The target was a Bacteroidota protein annotated as the predicted transcriptional regulator YdeE, which contains an AraC-type DNA-binding domain; the sequence may represent only one domain of the protein.

Target: MTTTSFNEFHVIGLSVRTRNEDQHITQDIQNLWKKFIDQGTVHTIPNRIEDTMYGIYTDYENGPAGYYTAIVGYKVSTLDNIPEGLVGTTIKDGNYSKFIAKGDVTKDAIPNTWANIWKSDLDRKYTTDFEVYDNRAMDPTNAEVDIFVAVE

Starting minibinder: MKEELEEIAEFMQALKRMIKPLMKEIKKAKKKVEELEKKVEENPEDEELIEELEKAQEKLSYLQEVLFFATIGLAFMLEAYNALAKKMEKEQ

Modelled complex:
Amino acid sequence: MTTTSFNEFHVIGLSVRTRNEDQHITQDIQNLWKKFIDQGTVHTIPNRIEDTMYGIYTDYENGPAGYYTAIVGYKVSTLDNIPEGLVGTTIKDGNYSKFIAKGDVTKDAIPNTWANIWKSDLDRKYTTDFEVYDNRAMDPTNAEVDIFVAVE
Amino acid sequence: MKEELEEIAEFMQALKRMIKPLMKEIKKAKKKVEELEKKVEENPEDEELIEELEKAQEKLSYLQEVLFFATIGLAFMLEAYNALAKKMEKEQ
Repeated sequence: MTTTSFNEFHVIGLSVRTRNEDQHITQDIQNLWKKFIDQGTVHTIPNRIEDTMYGIYTDYENGPAGYYTAIVGYKVSTLDNIPEGLVGTTIKDGNYSKFIAKGDVTKDAIPNTWANIWKSDLDRKYTTDFEVYDNRAMDPTNAEVDIFVAVE
Repeated sequence: MKEELEEIAEFMQALKRMIKPLMKEIKKAKKKVEELEKKVEENPEDEELIEELEKAQEKLSYLQEVLFFATIGLAFMLEAYNALAKKMEKEQ
């Protein structure tokens, strides 16, 4: 098992509370996308310190089958002055197992990587997991996206 | 549930149709930024050129944001599609 540690960091972004087996997950994600398009709210995030976009899964309720909060946003230097309609979160330092989704992320590269994570015998904490969209994802048909999963 | 699968597929196709044009626009925006960077390097006190470069950088950054958000959206929708399709197979 490959583990990684890092200093804690803050993210501000758009959020949605959802569950994979919820009949409304489609509408939840569509509403998240609509917020982005209509408001440009991700564009207005203050104190951004890099151009990397983070996909965050946090606030898990009852492990993998329950509700969680998905956040899409940017790393920021402070959680002060969160714009209306956005949320802030802190990715805590700790033990994370790193996976790399390689290939066509417009198809199955990311879902296949999560399927592998699900099949693994990782001792997952179900605190916060996150995906990293940096320069390696600029061609989505041939990309690399790091996925970090919180472990004991 | 069949109507929900069709909604997911339509949304995925809308996002997929955006990808290739976005990549072309990003390529153009990158070339514009590179061009202006050279001009600013040659004329580092030209405030109009510096402002023009900043606007080009903002446009490039926005296009990249749209691309990343579309990519994340596709990943979510594909997972939702597969989960629902699998559930429907069990019920048949």

All structures and binding effects here were computed, and would need experiments to confirm them.

The first trial, L67K, was predicted to underperform the starting design, the initial baseline, by a wide margin. Leu67, on the binder's second helix, had rested against target loop residues Met138 and Pro140. The lysine variant could not be placed reliably on the target, perhaps because a charge was unwelcome on this nonpolar patch.

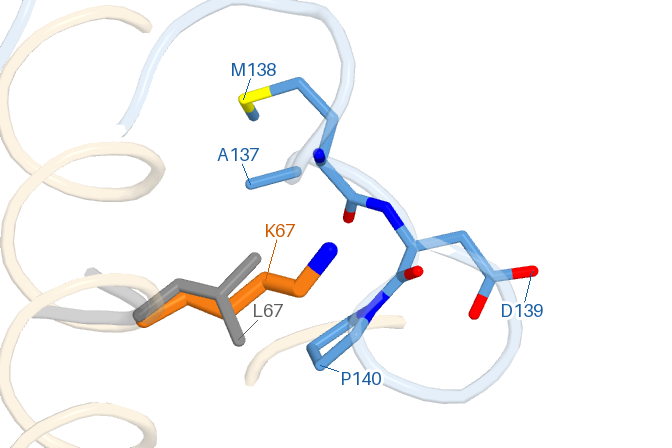
L67K is overlaid on the earlier pose near target Met138 and Pro140, with the old side chain gray, the new one orange and target residues blue. The close-ups each come from a single predicted structure, whose polar contacts are dashed; a bond that most other predictions lack is treated as absent in the text.

Once F69K and I72M were in the sequence, predicted affinity was far lower. Binder Phe69 had lain among target Trp33, Phe36, Met53 and Val72, and binder Ile72 against target Met53, Val72 and Tyr133. Again no dependable pose emerged. Burying a lysine seemed the likelier cause, although the substitutions were not tested separately.

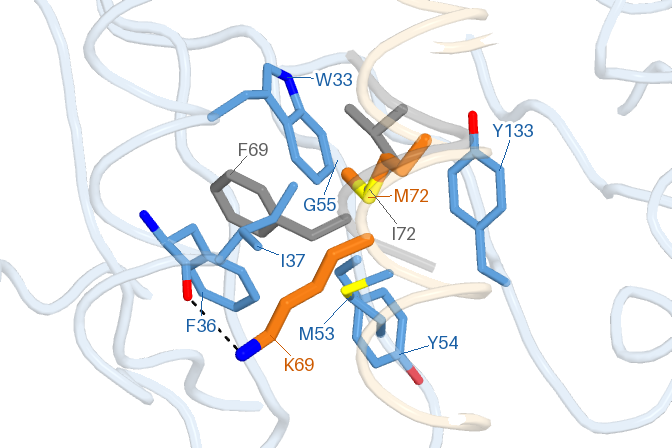
F69K and I72M are shown with target Trp33, Phe36, Met53 and Tyr133.

With E4Q, the binder's predicted affinity stayed about where it was. Glu4, early in the binder's first helix, only grazed target Gln23, and glutamine did the same. Its charge apparently mattered little at this edge, and the baseline was kept.

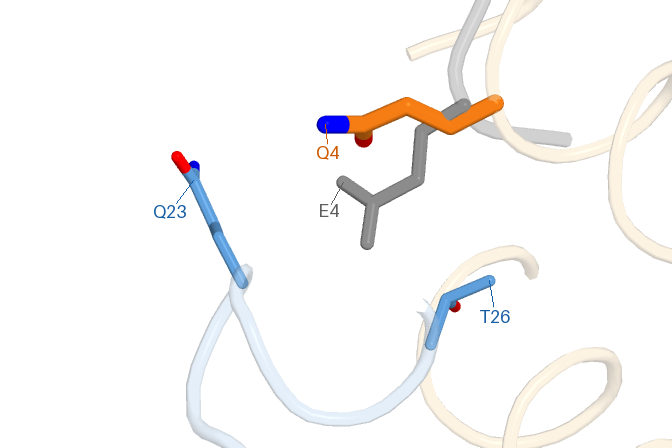
E4Q is shown with target Gln23 and Thr26.

For I72F, the predicted direction of binding was upward. The binder's new ring kept the isoleucine's contacts with target Val72 and Tyr133 and reached Gly55 in place of Met53. Glycine has no side chain, so it plausibly left room on the target's strands that phenylalanine filled better. Although binder Glu65 lost a hydrogen bond to target Tyr74, this variant became the baseline.

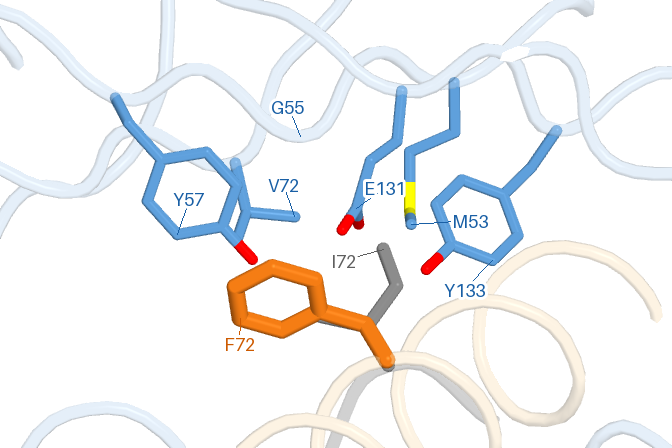
I72F is shown with target Met53, Gly55, Val72 and Tyr133.

Against that baseline, the Q64W and E65Y variant lost heavily on predicted affinity. Binder Trp64 merely touched target Met138, as glutamine had. Binder Tyr65 gained contact with target Val42 and Met53 but gave up the glutamate's hydrogen bond to His43 and salt bridge with Arg48. Those losses or the added bulk could have been responsible, and the pair was dropped.

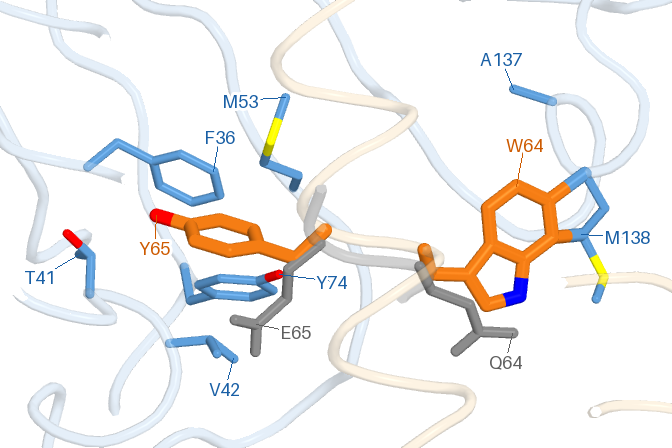
Q64W and E65Y are shown with target Phe36, Val42, Met53, Tyr74 and Met138.

The pair F69L and E79K was predicted to outperform the baseline. Binder Leu69 retained the phenylalanine's contacts with target Leu32, Trp33, Phe36 and Val72 and added Ile37. Binder Glu79 had simply leaned on target Trp118, whereas Lys79 lay along Pro111 and Trp114, hydrogen-bonded to Tyr57 and formed a salt bridge with Glu131. That site appeared well suited to a long chain with a positive tip, but the credit could not be divided. Both substitutions were carried forward.

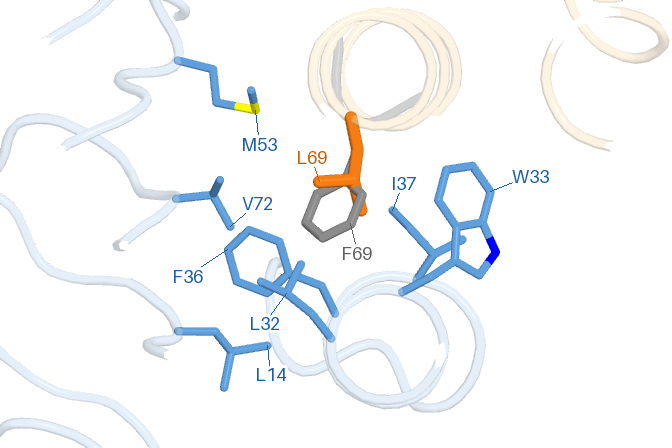
F69L is shown with target Leu32, Trp33, Phe36, Ile37 and Val72.

Once L67T and L69I were introduced, predicted affinity was lower. Binder Thr67 still touched target Pro140 but no longer Met138, and binder Ile69 lost target Leu32. Both new side chains branch close to the backbone and probably lacked leucine's reach. Neither was kept.

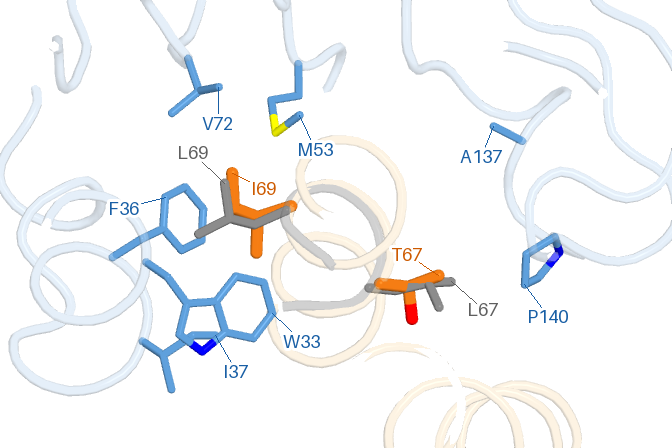
L67T and L69I are shown with target Trp33, Phe36, Ile37 and Pro140.

With E65W and F76I, predicted affinity fell sharply. Binder Trp65 spread over target Phe36, Met53 and Tyr74 while giving up the bonds to His43 and Arg48. Binder Ile76 stayed against target Ile25, Ile29 and Tyr57 but lost the phenylalanine's contact with target Tyr68. Either change might have done the damage, and the tryptophan's broader contact did not rescue the pair.

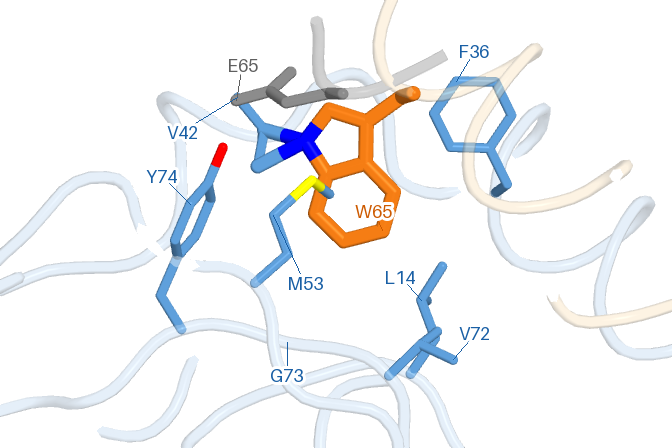
E65W is shown with target Phe36, Val42, Met53 and Tyr74.

For E65H and F68P, predicted binding moved in no clear direction. Binder His65 traded the bonds to target His43 and Arg48 for a hydrogen bond to Tyr74. Binder Pro68 kept target Met53, Tyr133 and Met138 but lost Asp134 and Ala137. The tie was surprising, since proline usually strains a helix, and it suggested that the Arg48 salt bridge was replaceable. The baseline stood.

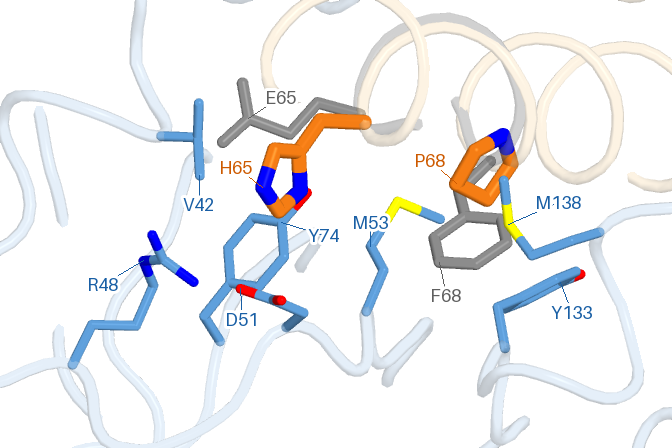
E65H and F68P are shown with target Arg48, Met53, Tyr74, Tyr133 and Met138.

Against the baseline, the F76H variant lost on predicted affinity. Binder Phe76 had nestled among target Ile25, Ile29, Tyr57 and Tyr68. Histidine hydrogen-bonded to target Tyr68 but let go of Ile25 and Tyr57. The pocket seemed to prefer a nonpolar ring, so phenylalanine stayed.

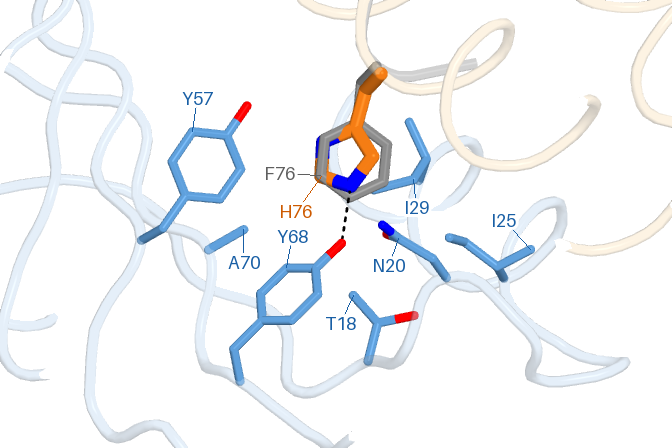
F76H is shown with target Ile25, Ile29, Tyr57 and Tyr68.

The pair F11Q and K79F was predicted to underperform the baseline badly. On the binder's first helix, Gln11 lost the phenylalanine's contact with target Ile29. Binder Phe79 rested on target Trp118, abandoning the lysine's interactions with Tyr57, Glu131, Pro111 and Trp114. This fitted an important role for Lys79 without isolating it, and both substitutions were discarded.

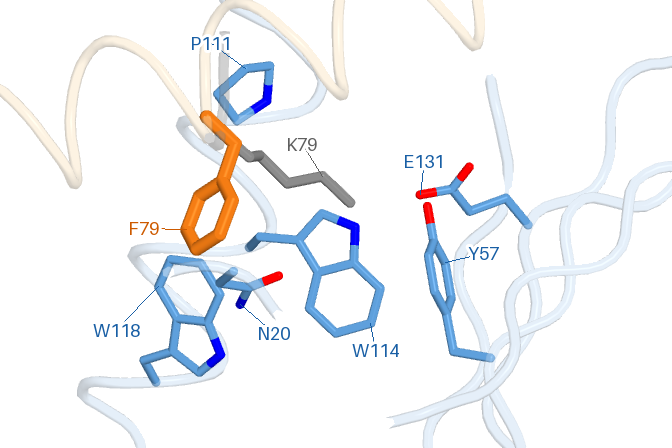
K79F is shown with target Tyr57, Trp114, Trp118 and Glu131.

Once F72P was in the sequence, predicted affinity was much lower. The binder's proline touched target Trp33, Met53 and Tyr133 but no longer Gly55 or Val72. The whole pose shifted, and binder Leu15 and Met18 came away from target Trp33. Removing a central ring and disturbing the helix probably both contributed, and Phe72 was retained.

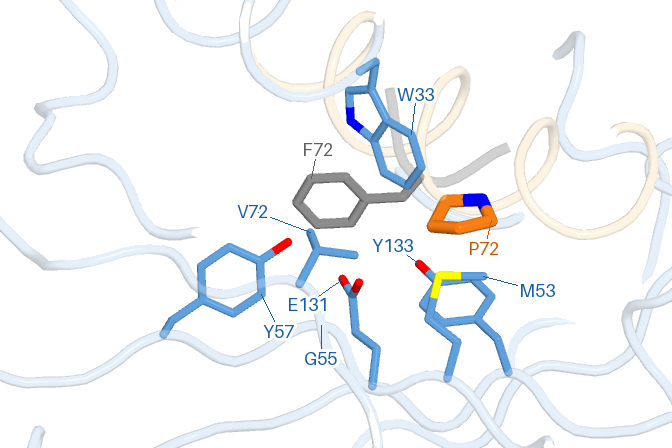
F72P is shown with target Trp33, Met53, Gly55, Val72 and Tyr133.

With L15A and K87D, predicted affinity fell. Binder Ala15 still touched target Trp33, though with less nonpolar surface to offer than leucine. Binder Lys87 had sat against target Glu21 and near the like-charged Arg19; aspartate exchanged that possible repulsion for another, with Glu21. Either effect could have explained the decline, and the baseline remained.

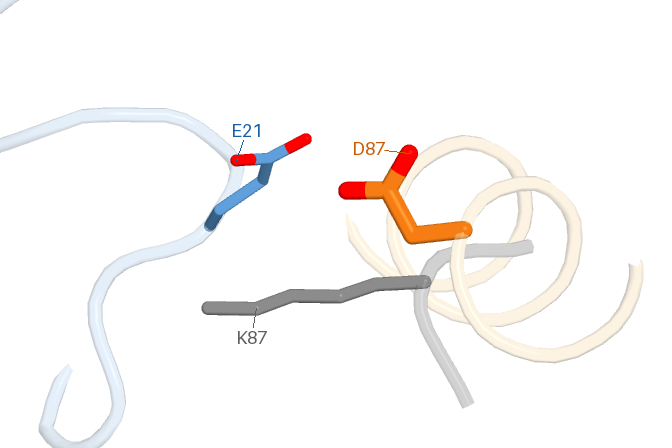
K87D is shown with target Glu21.

For F68Y, predicted binding showed essentially no change. The binder's tyrosine preserved the ring's contacts with target Met53, Tyr133, Asp134, Ala137 and Met138, and added hydrogen bonds to the backbone of Asp134 and Asn135. These may only have repaid the cost of taking the hydroxyl out of water. It was not adopted on this result.

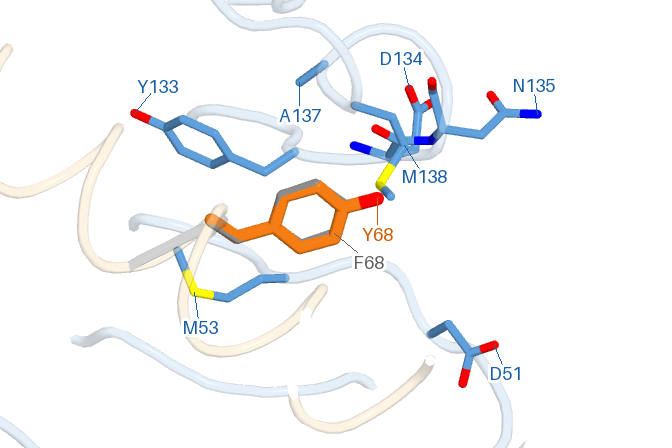
F68Y is shown with target Met53, Tyr133, Asp134, Asn135 and Met138.

Against the baseline, the F68Y and N82R variant won on predicted affinity. Binder Tyr68 made the same contacts as in the previous trial. Binder Asn82 had lacked a steady partner, while the longer arginine reached target Asn112 and hydrogen-bonded to it. Because F68Y alone had tied, the gain pointed to Arg82, possibly in cooperation with the tyrosine. Both entered the baseline.

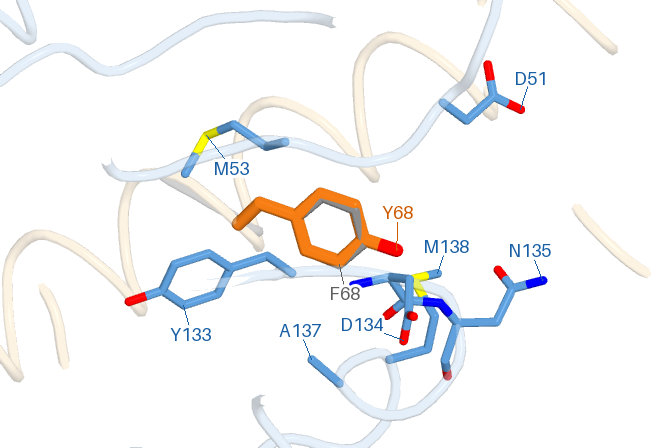
F68Y is shown with target Tyr133, Asp134, Asn135, Ala137 and Met138.

The pair M18I and F76K was predicted to underperform this baseline. Binder Ile18 touched target Trp33, as methionine had. Binder Lys76 hydrogen-bonded to target Asn20 and Tyr68 but lost Ile25, and the binder's first helix lost its bonds to target Thr26. A charge in the largely nonpolar pocket was the likelier cause, though M18I could not be excluded. Neither was kept.

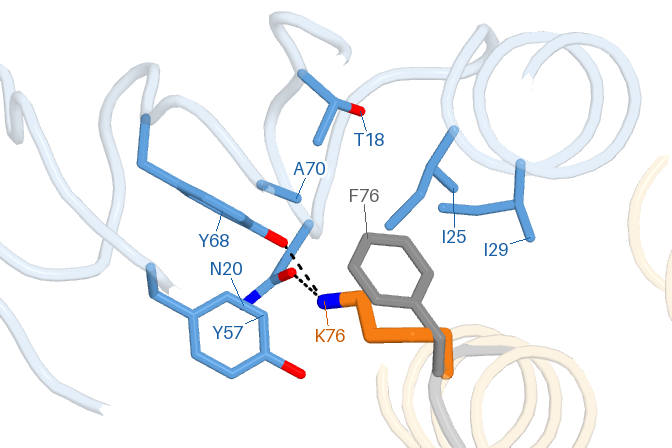
F76K is shown with target Asn20, Ile25, Ile29, Tyr57 and Tyr68.

Once G73L was in the sequence, predicted affinity was about unchanged. Binder Gly73 had made no lasting contact, and leucine reached target Ile29 and Trp33. Meanwhile, binder Phe11 lost target Thr26 and binder Ala80 lost target Ile25, which may have offset the gain. Glycine stayed.

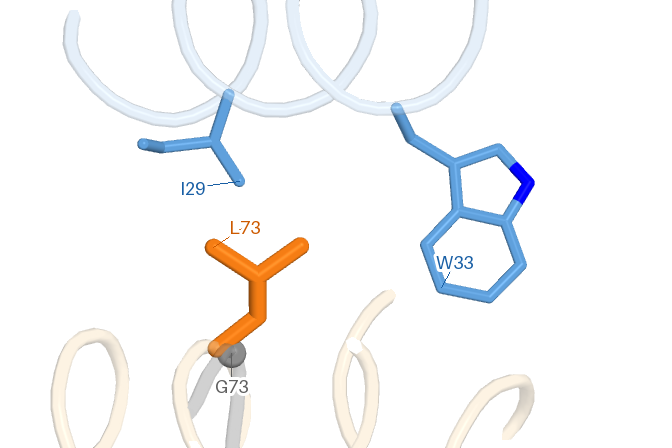
G73L is shown with target Ile29 and Trp33.

With F76H, now tried on the updated baseline, predicted affinity fell again. This time the binder's histidine kept the contacts with target Ile25, Ile29, Tyr57 and Tyr68 and hydrogen-bonded to both tyrosines. Missing pocket contacts therefore could not explain both histidine results. A more consistent inference was that burying a polar ring cost more than its hydrogen bonds returned.

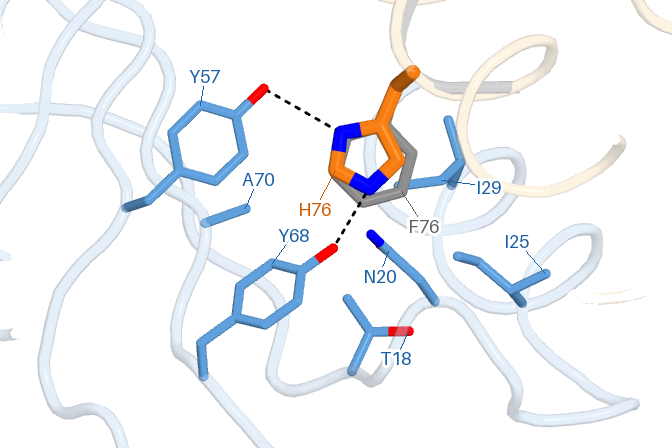
F76H is shown with target Asn20, Ile25, Ile29, Tyr57 and Tyr68.

The best design overall carried F68Y, F69L, I72F, E79K and N82R. It was predicted to bind far better than the starting design, with a confidently modelled interface.

Final design: MKEELEEIAEFMQALKRMIKPLMKEIKKAKKKVEELEKKVEENPEDEELIEELEKAQEKLSYLQEVLYLATFGLAFMLKAYRALAKKMEKEQ

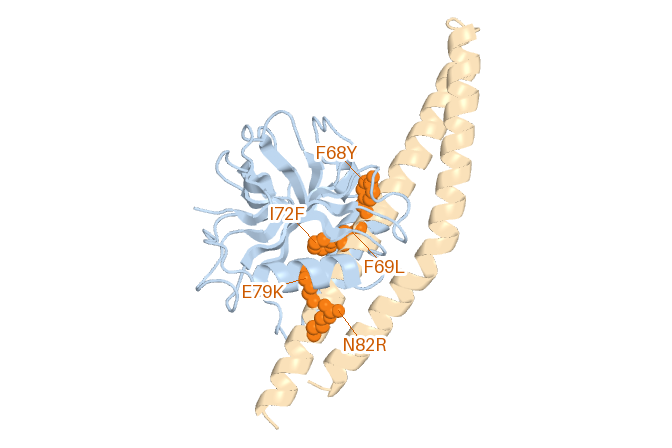
The whole final complex is shown with the target pale blue, the binder pale orange and the side chains that differ from the start as orange spheres.

The predictions favored a nonpolar core along the binder's second helix. It consisted of leucine at 67 against target Met138 and Pro140, leucine at 69 beside target Trp33 and Phe36, phenylalanine at 72 over target Gly55, and phenylalanine at 76 among target Ile25, Ile29, Tyr57 and Tyr68. Binder position 68 accepted either phenylalanine or tyrosine. On the first helix, binder Phe11, Leu15 and Met18 covered the target helix bearing Ile29 and Trp33, although their individual contributions were never isolated.

Around that core, the predictions favored long polar side chains with specific partners: binder Lys79 with target Tyr57 and Glu131, and binder Arg82 with target Asn112. Binder position 65 accommodated glutamate or, alongside F68P, histidine, while both variants with a larger aromatic there fared poorly.

The predictions argued against lysine at binder position 67, proline at 72 and histidine at 76. With less certainty, because the substitutions came in pairs, they also disfavored lysine at 69 or 76, side chains branched near the backbone at 67, 69 or 76, and removal of Lys79. Extra contacts or hydrogen bonds did not reliably improve predicted binding, especially when they brought a polar group into a nonpolar pocket.